# Design review of a minibinder against a Lachnospiraceae BNR/Asp-box repeat protein

Target, a BNR/Asp-box repeat protein from Lachnospiraceae (possibly a single domain): MEAVFYNFEKTKDGGTTWTEVNGDPFDQNMGVAEGLLFFTNDFGFAGLTYASEDFSMLYVTKDGGETFERLELPLDTVTELPSESAELGFTIEDYDYHTMPQIVDGKMEIYLQTDAMEQQGIIFQSEDNGVTWEYAGCKE

Starting binder: NEDDDGDLYALLIQLPASLSAAERAEARAYVEEIARRAIEEGPEPLVGARIEQDEDAPRLTYRLIFRRR

Co-folded model of the target and the binder:
């Protein structure tokens, strides 16, 4: 399979006409699109899985998709892993799947999991709409 | 809603123009698998996916279409 290229476009007329906003939103990283989620016209997230650099990558835009930046979570602040880790021999490097953000009790949450289908994970929260992220324990 | 809720977003996957017919079929199957996984693994469902070929150029473009919920 030869390389494929991602572009990002918007429409305001239900798909009749499209405007290209970003011709290389992922800096030529390849992968499977996990999702695209905008909270406002300007603020949103895009995710890749099976990506060339890491198993899962998230990108954030604050300018309507004109630029996307790789999201980096503060892994060095993680003090405890989910309880499964002791039983299964996982380390923090095994928690390499990023979920798309969700709103939980008024905060954004992203989970790091060992796989897309897992229930346990490391919680990162943002109280400022994705500007900063903090380790918030684990979900079980 | 015609404002924010009516807006659609797309990630486009473009194939190189140099593919043979067999390579195009294989690439089409690959892109369809990417779309299927995006539906199953993402928190936002795809609104649709479609194949478009530029009439003036030989490349294929697949558009994965998303809507805010």
């Amino acid at each position: 399979m030869e390389a494929v290229f991602y572009n990002f476009e918007k429409t305001k007329d239900g798909g009749t006409t499209w405007t290209e906003v970003n011709g290389d939103p992922f800096d030529q990283n390849m992968g499977v699109a996990e999702g695209l989620l905008f909270f406002t016209n300007d603020f949103g997230f895009a995710g890749l899985t099976y990506a060339s650099e890491d198993f899962s990558m998230l990108y954030v835009t604050k300018d309507g998709g004109e630029t996307f930046e790789r999201l980096e979570l503060p892994l060095d602040t993680v003090t405890e892993l989910p309880s499964e880790s002791a039983e299964l021999g996982f380390t923090i490097e095994d928690y390499d799947y990023h979920t798309m953000p969700q709103i939980v009790d008024g905060k954004m949450e992203i989970y790091l999991q060992t796989d897309a289908m897992e229930q346990q994970g490391i919680i990162f929260q943002s109280e400022d709409n994705g500007v900063t992220w903090e380790y918030a324990g684990c979900k079980e | 809603n015609e404002d924010d809720d009516g807006d659609l977003y797309a990630l486009l996957i473009q194939l190189p123009a140099s593919l043979s017919a067999a390579e195009r079929a294989e690439a089409r199957a690959y892109v369809e698998e990417i779309a299927r996984r995006a539906i199953e693994e993402g928190p936002e469902p795809l609104v649709g996916a479609r194949i478009e070929q530029d009439e003036d150029a030989p490349r294929l473009t697949y558009r994965l279409i998303f809507r805010r919920r």

Every structure and binding outcome described here came from computational prediction, and none was measured.

Mutant 1. I34T, in the binder's first helix, made no real difference to predicted binding. Neither the starting design nor the mutant settled into a reliable position on the target, so there were no contacts to compare. The starting design remained the current lead.

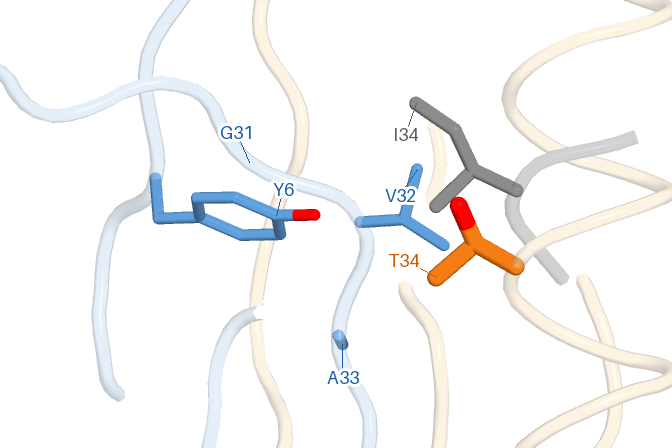
I34T near target Tyr6, Val32 and Ala33, with the old side chain gray, the new one orange and target residues blue. Each close-up shows one of several predicted models, with close polar atoms joined by dashes; the text follows the consensus of the predictions, so the two can differ.

Mutant 2. D7T, in the loop before the first strand, came out ahead in the prediction and became the current lead. The binder now had a defined pose, with Thr7 grazing target Thr11, Lys12 and Asn41. Such light contact explained little, though shedding a negative charge may have eased the approach to an acidic target.

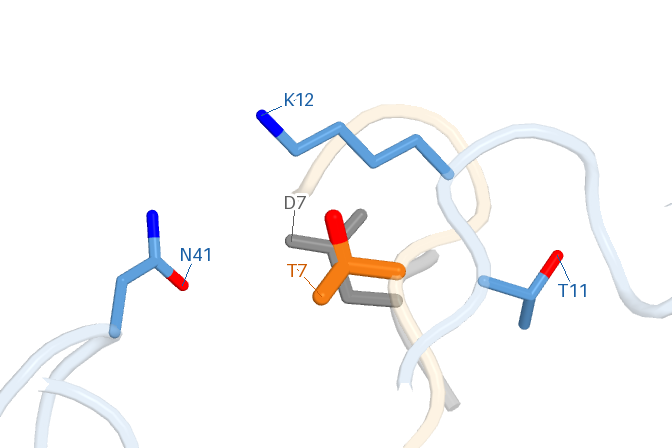
D7T beside target Thr11, Lys12 and Asn41.

Mutant 3. L12M/R63K/R69W left computed binding about level and was not kept. In the first strand, Met12 retained the backbone hydrogen bond to target Asn7 and packing against Glu9, but lost packing against Asn7. In the third strand, Lys63 preserved arginine's salt bridge to target Glu9 and contact with Trp18. At the C-terminus, Trp69 added target Phe39 to the existing contacts with Leu37 and the Phe38 backbone.

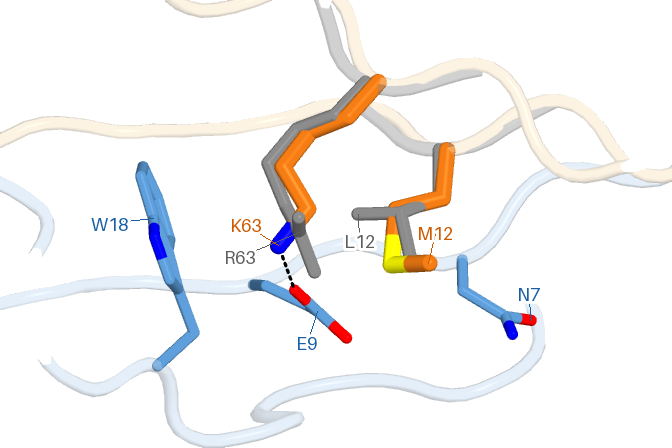
L12M and R63K with target Asn7, Glu9 and Trp18.

Mutant 4. A10D/Q14L/F66P fell far behind in the prediction and was dropped. No dependable pose remained. In the first strand, Ala10 and Gln14 had paired with the backbone of target Glu9 and Phe5, and Ala10 had rested against Trp18. Third-strand Phe66 had covered target Gly35 and Leu36. A carboxylate near Glu9 or a strand-breaking proline could each have done harm, but their effects were not separated.

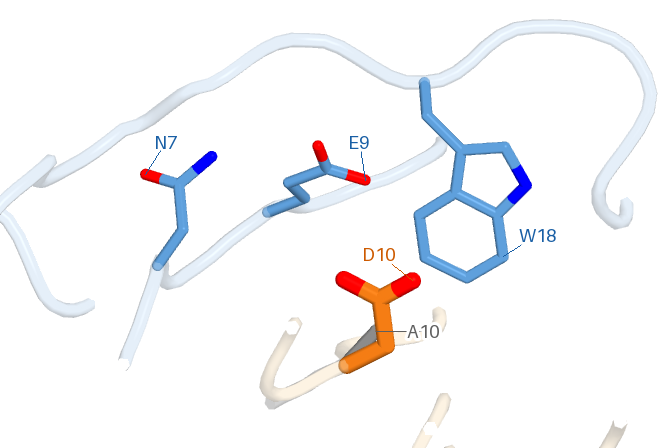
A10D with target Asn7, Glu9 and Trp18.

Mutant 5. With E2D, in the N-terminal loop, computed binding held steady, and the current lead stood. Neither acidic side chain made lasting contact with the target. A backbone hydrogen bond from binder Gly6 to target Gly14 disappeared without evident cost.

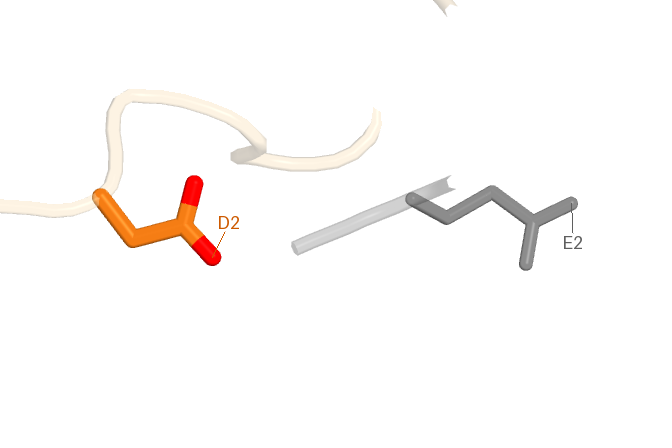
E2D, with the old binder laid onto the new pose and no target residue close enough to draw.

Mutant 6. L15I, in the first strand, was expected to bind about as well as the current lead and was not adopted. Leucine had brushed target Ala3, and isoleucine brushed Val4 instead. Rearranging a side chain of the same size apparently gave no extra reach.

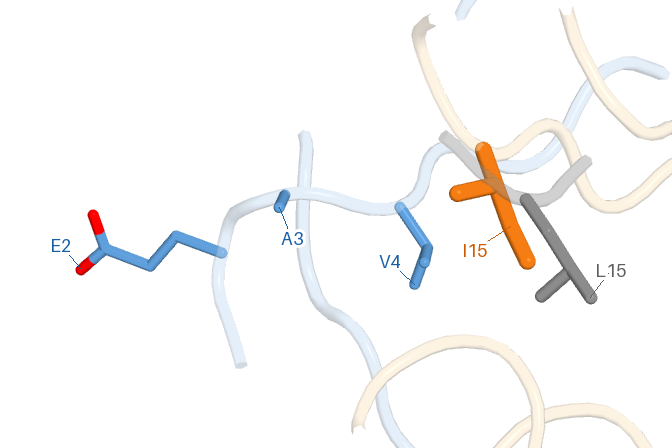
L15I near target Glu2, Ala3 and Val4.

Mutant 7. D4E, in the N-terminal loop, also tied in the prediction and was set aside. Asp4 had hydrogen-bonded to target Asn41, whereas the longer glutamate only skimmed it, suggesting that this bond contributed little.

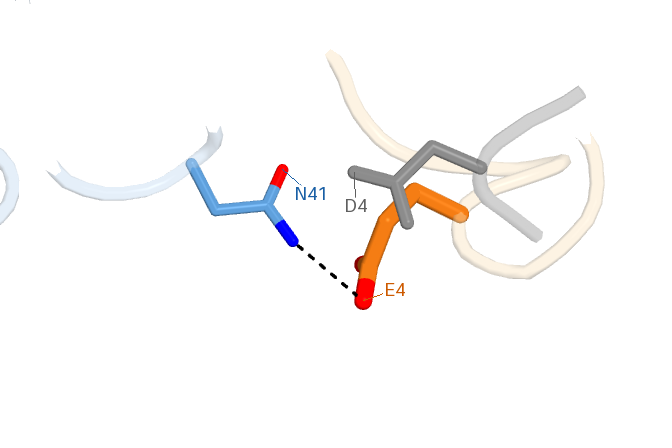
D4E beside target Asn41.

Mutant 8. D5A/L15F raised computed binding and became the current lead. Loop residue 5 hardly met target Lys12 in either form. Phe15, however, packed against target Met1 and Val4, where leucine had only grazed Ala3. Binder Leu11 and Phe66 gained aromatic neighbors, while Leu8 and Tyr9 lost contacts. The larger ring plausibly filled a hydrophobic patch, although the accompanying loss of negative charge may also have helped.

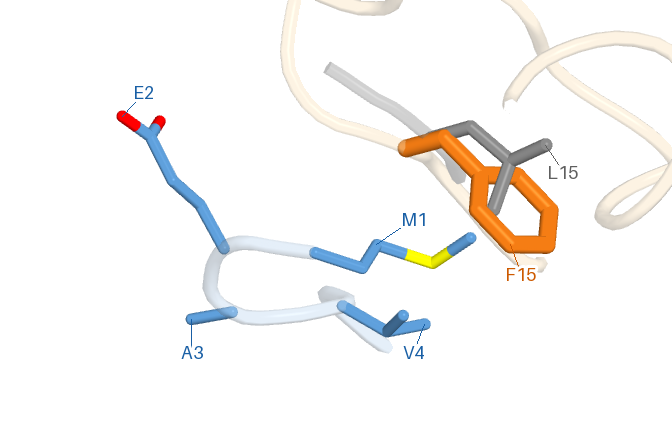
L15F with target Met1, Glu2, Ala3 and Val4.

Mutant 9. L8I/A10I/R69K was expected to be a much weaker binder and was discarded. The model could no longer place it reliably. Leu8 and Ala10 had paired with the backbone of target Thr11 and Glu9, with Leu8 packed against Thr11 and Gly14, and Ala10 against Trp18. Terminal Arg69 had scarcely reached target Asn41, so the two strand replacements seemed the likelier culprits.

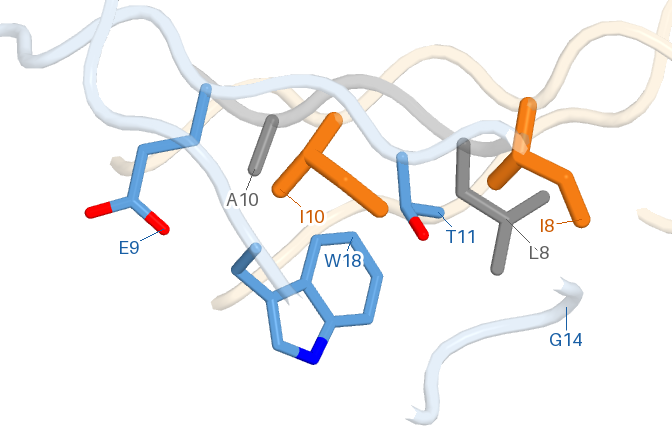
L8I and A10I with target Glu9, Thr11, Gly14 and Trp18.

Mutant 10. L8V alone sent computed binding sharply down and was not kept. The pose again became uncertain, leaving no sign of Leu8's hold on target Thr11 and Gly14. Valine and isoleucine both branch next to the backbone and normally suit strands, so this site probably needed leucine's particular shape.

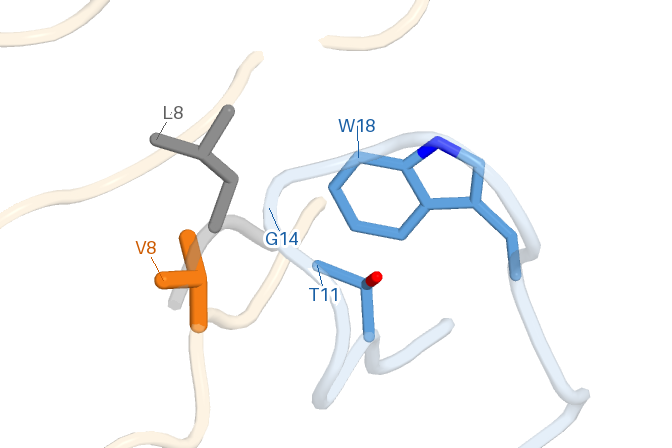
L8V with target Thr11, Gly14 and Trp18.

Mutant 11. L11E, in the middle of the first strand, came out far behind in the prediction, and the current lead stayed. Leu11 had packed against target Tyr6 and Phe26, whereas the mutant had no trustworthy pose. Burying a carboxylate against those rings would be costly, which probably accounted for the collapse.

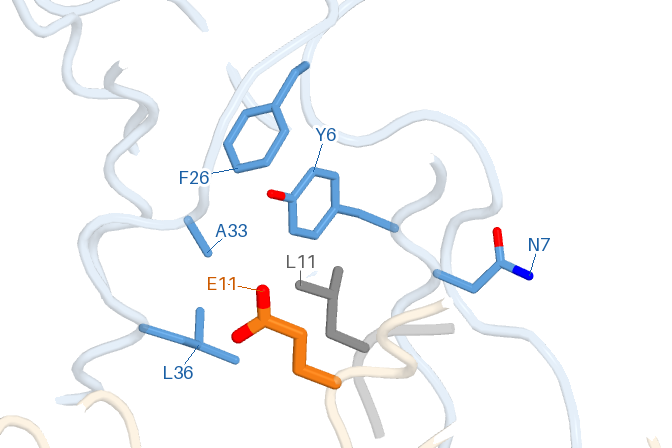
L11E among target Tyr6, Phe26, Ala33 and Leu36.

Mutant 12. P45L, in a loop after the first helix, was expected to be a stronger binder and took over as the current lead. Proline had made no lasting contact, but leucine reached target Leu37, Phe39, Gln102 and Ile103. Binder Leu46 also met Leu37, and Tyr9 regained target Phe38 and Asn41, though Leu11 and Phe66 lost some packing. The gain probably came from covering another largely hydrophobic patch.

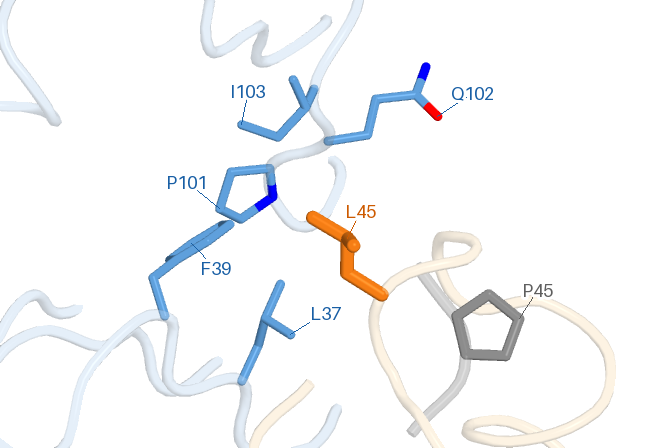
P45L with target Leu37, Phe39, Gln102 and Ile103, the old binder laid onto the new pose.

Mutant 13. Computed binding dropped steeply with R68L, in the C-terminal loop, and it was rejected. Arginine had lain along target Phe38, Phe39 and Thr40, while leucine touched Phe38 and Asn41. The pose shifted, and binder Gly6 lost its backbone hydrogen bonds to target Asp13 and Gly14. Arginine's length, and perhaps its charge, seemed to help hold the binder in position.

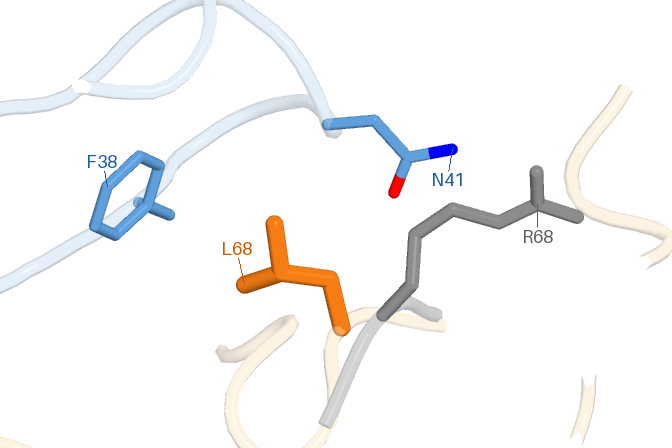
R68L with target Phe38 and Asn41, the old binder laid onto the new pose.

Mutant 14. Y9M/E44P/R69Y came out ahead in the prediction and was carried forward. In the first strand, Met9 kept tyrosine's packing against target Phe8, Lys10 and Phe38 but gave up its hydrogen bond to Asn41. Loop residue 44 stayed clear of the target. Where Arg69 had by now only grazed target Phe38, Tyr69 hydrogen-bonded to that residue's backbone and packed against Leu37, Phe39 and Ile103. This was the most visible gain, but it was not isolated, and tryptophan here had brought no net benefit in mutant 3.

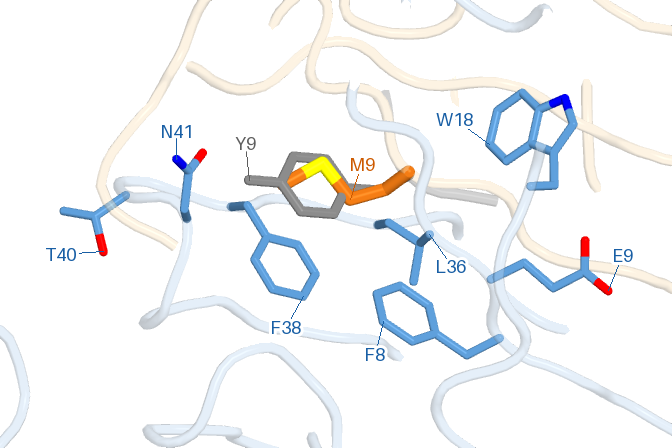
Y9M with target Phe8, Phe38 and Asn41.

Mutant 15. Computed binding went up with A38M/D54S/A57D, which became the current lead. In the first helix, Ala38 had hardly reached target Glu34 and Gly35, whereas Met38 packed against both and against Ala33. Loop residues 54 and 57 made no steady contact before or after. Methionine's reach was the simplest explanation, though the loop replacements could have acted indirectly.

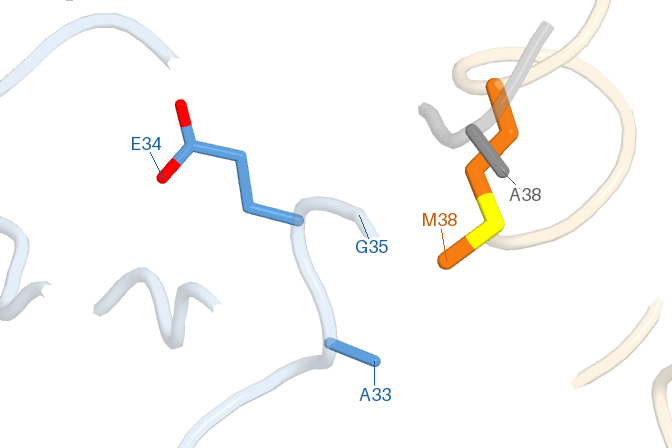
A38M with target Ala33, Glu34 and Gly35.

Mutant 16. L12V, in the first strand, was expected to be a far weaker binder and was not adopted. Valine kept leucine's backbone hydrogen bond to target Asn7 and its packing against Asn7 and Glu9, so local contacts did not explain the drop. Further along, binder Gln14 lost its backbone bond and packing with target Phe5, hinting that branching beside the backbone had disturbed the strand pairing.

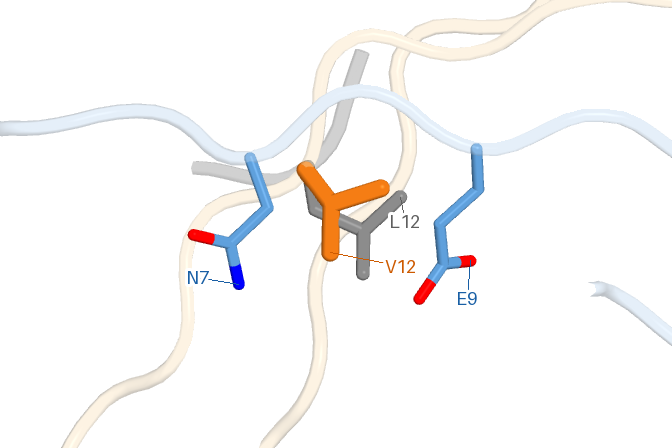
L12V with target Asn7 and Glu9.

Mutant 17. E23L/Y69R landed well behind in the prediction, leaving the current lead in place. In the first helix, Leu23 removed a like-charge encounter with target Glu2 and packed against Met1, which looked favorable. Arg69, however, surrendered tyrosine's contacts with target Leu37, Phe38, Phe39 and Ile103 and merely brushed Asn41. That loss was the likelier cause, although E23L was never tested alone.

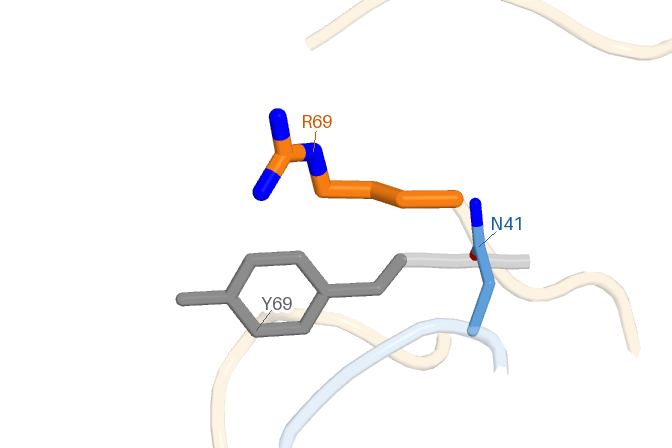
Y69R near target Asn41, the old binder laid onto the new pose.

Mutant 18. With L12V/F66P, computed binding went down heavily, and the pair was discarded. Val12 again kept its contacts with target Asn7 and Glu9 while binder Gln14 lost packing against target Phe5. Third-strand Pro66 still touched target Leu36 and added Phe38, which binder Arg68 no longer covered. Since L12V alone had already caused a large drop, proline's share was unclear.

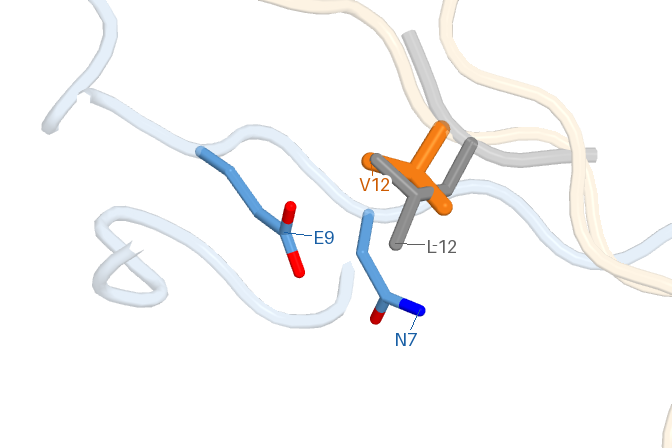
L12V, in the double mutant, with target Asn7 and Glu9.

Mutant 19. A10G/Q14L/A27I was expected to bind much more weakly and was not kept. Both strand positions retained their backbone hydrogen bonds, but Gly10 lost packing against target Trp18, while Leu14 spread from Phe5 onto Tyr6 and Asn7. Helix residue 27 only grazed target Met1 either way. Binder Phe15 lost target Met1, and Tyr30 lost Val4 and Tyr6. Glycine may have loosened the strand, but no single replacement could be blamed.

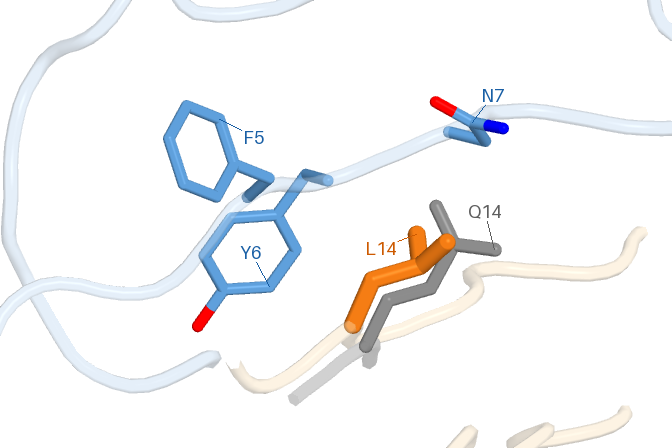
Q14L with target Phe5, Tyr6 and Asn7.

The best design was mutant 15, which carried D5A/D7T/Y9M/L15F/A38M/E44P/P45L/D54S/A57D/R69Y. It came out far ahead of the start in the prediction, with a confidently modelled interface.

Final binder: NEDDAGTLMALLIQFPASLSAAERAEARAYVEEIARRMIEEGPPLLVGARIEQSEDDPRLTYRLIFRRY

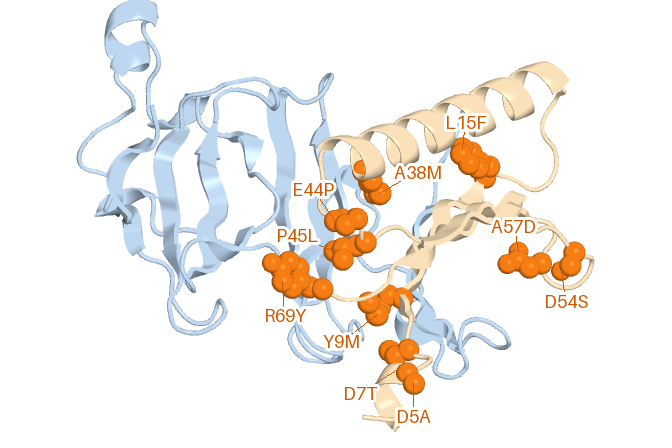
The final complex, with the target pale blue, the binder pale orange and side chains that differ from the start as orange spheres.

Overall, the predictions favored a binder that paired strand to strand with the target, through the backbones of binder residues 8, 10, 12 and 14 and target Thr11, Glu9, Asn7 and Phe5. Along that strand they favored leucine at 8, leucine or possibly methionine at 12, and a hydrophobic residue at 11 against target Tyr6 and Phe26. Alanine at 10 was the safest choice beside target Trp18, though its replacements were tested only in combination.

Around this core, the stronger predicted binders placed large nonpolar or aromatic side chains at the edges: Phe15 on target Met1 and Val4, Met38 on Ala33 to Gly35, and Leu45 and Tyr69 around Leu37. Of these, only Leu45 was tested alone. The models also preferred arginine to leucine at 68, and accepted either arginine or lysine at 63, opposite target Glu9.

The clearest things to avoid, according to the predictions, were valine at 8 or 12, glutamate at 11 and leucine at 68. Isoleucine at 8, leucine at 14, proline at 66 and a return to arginine at 69 were suspect, but shared their losses with other replacements.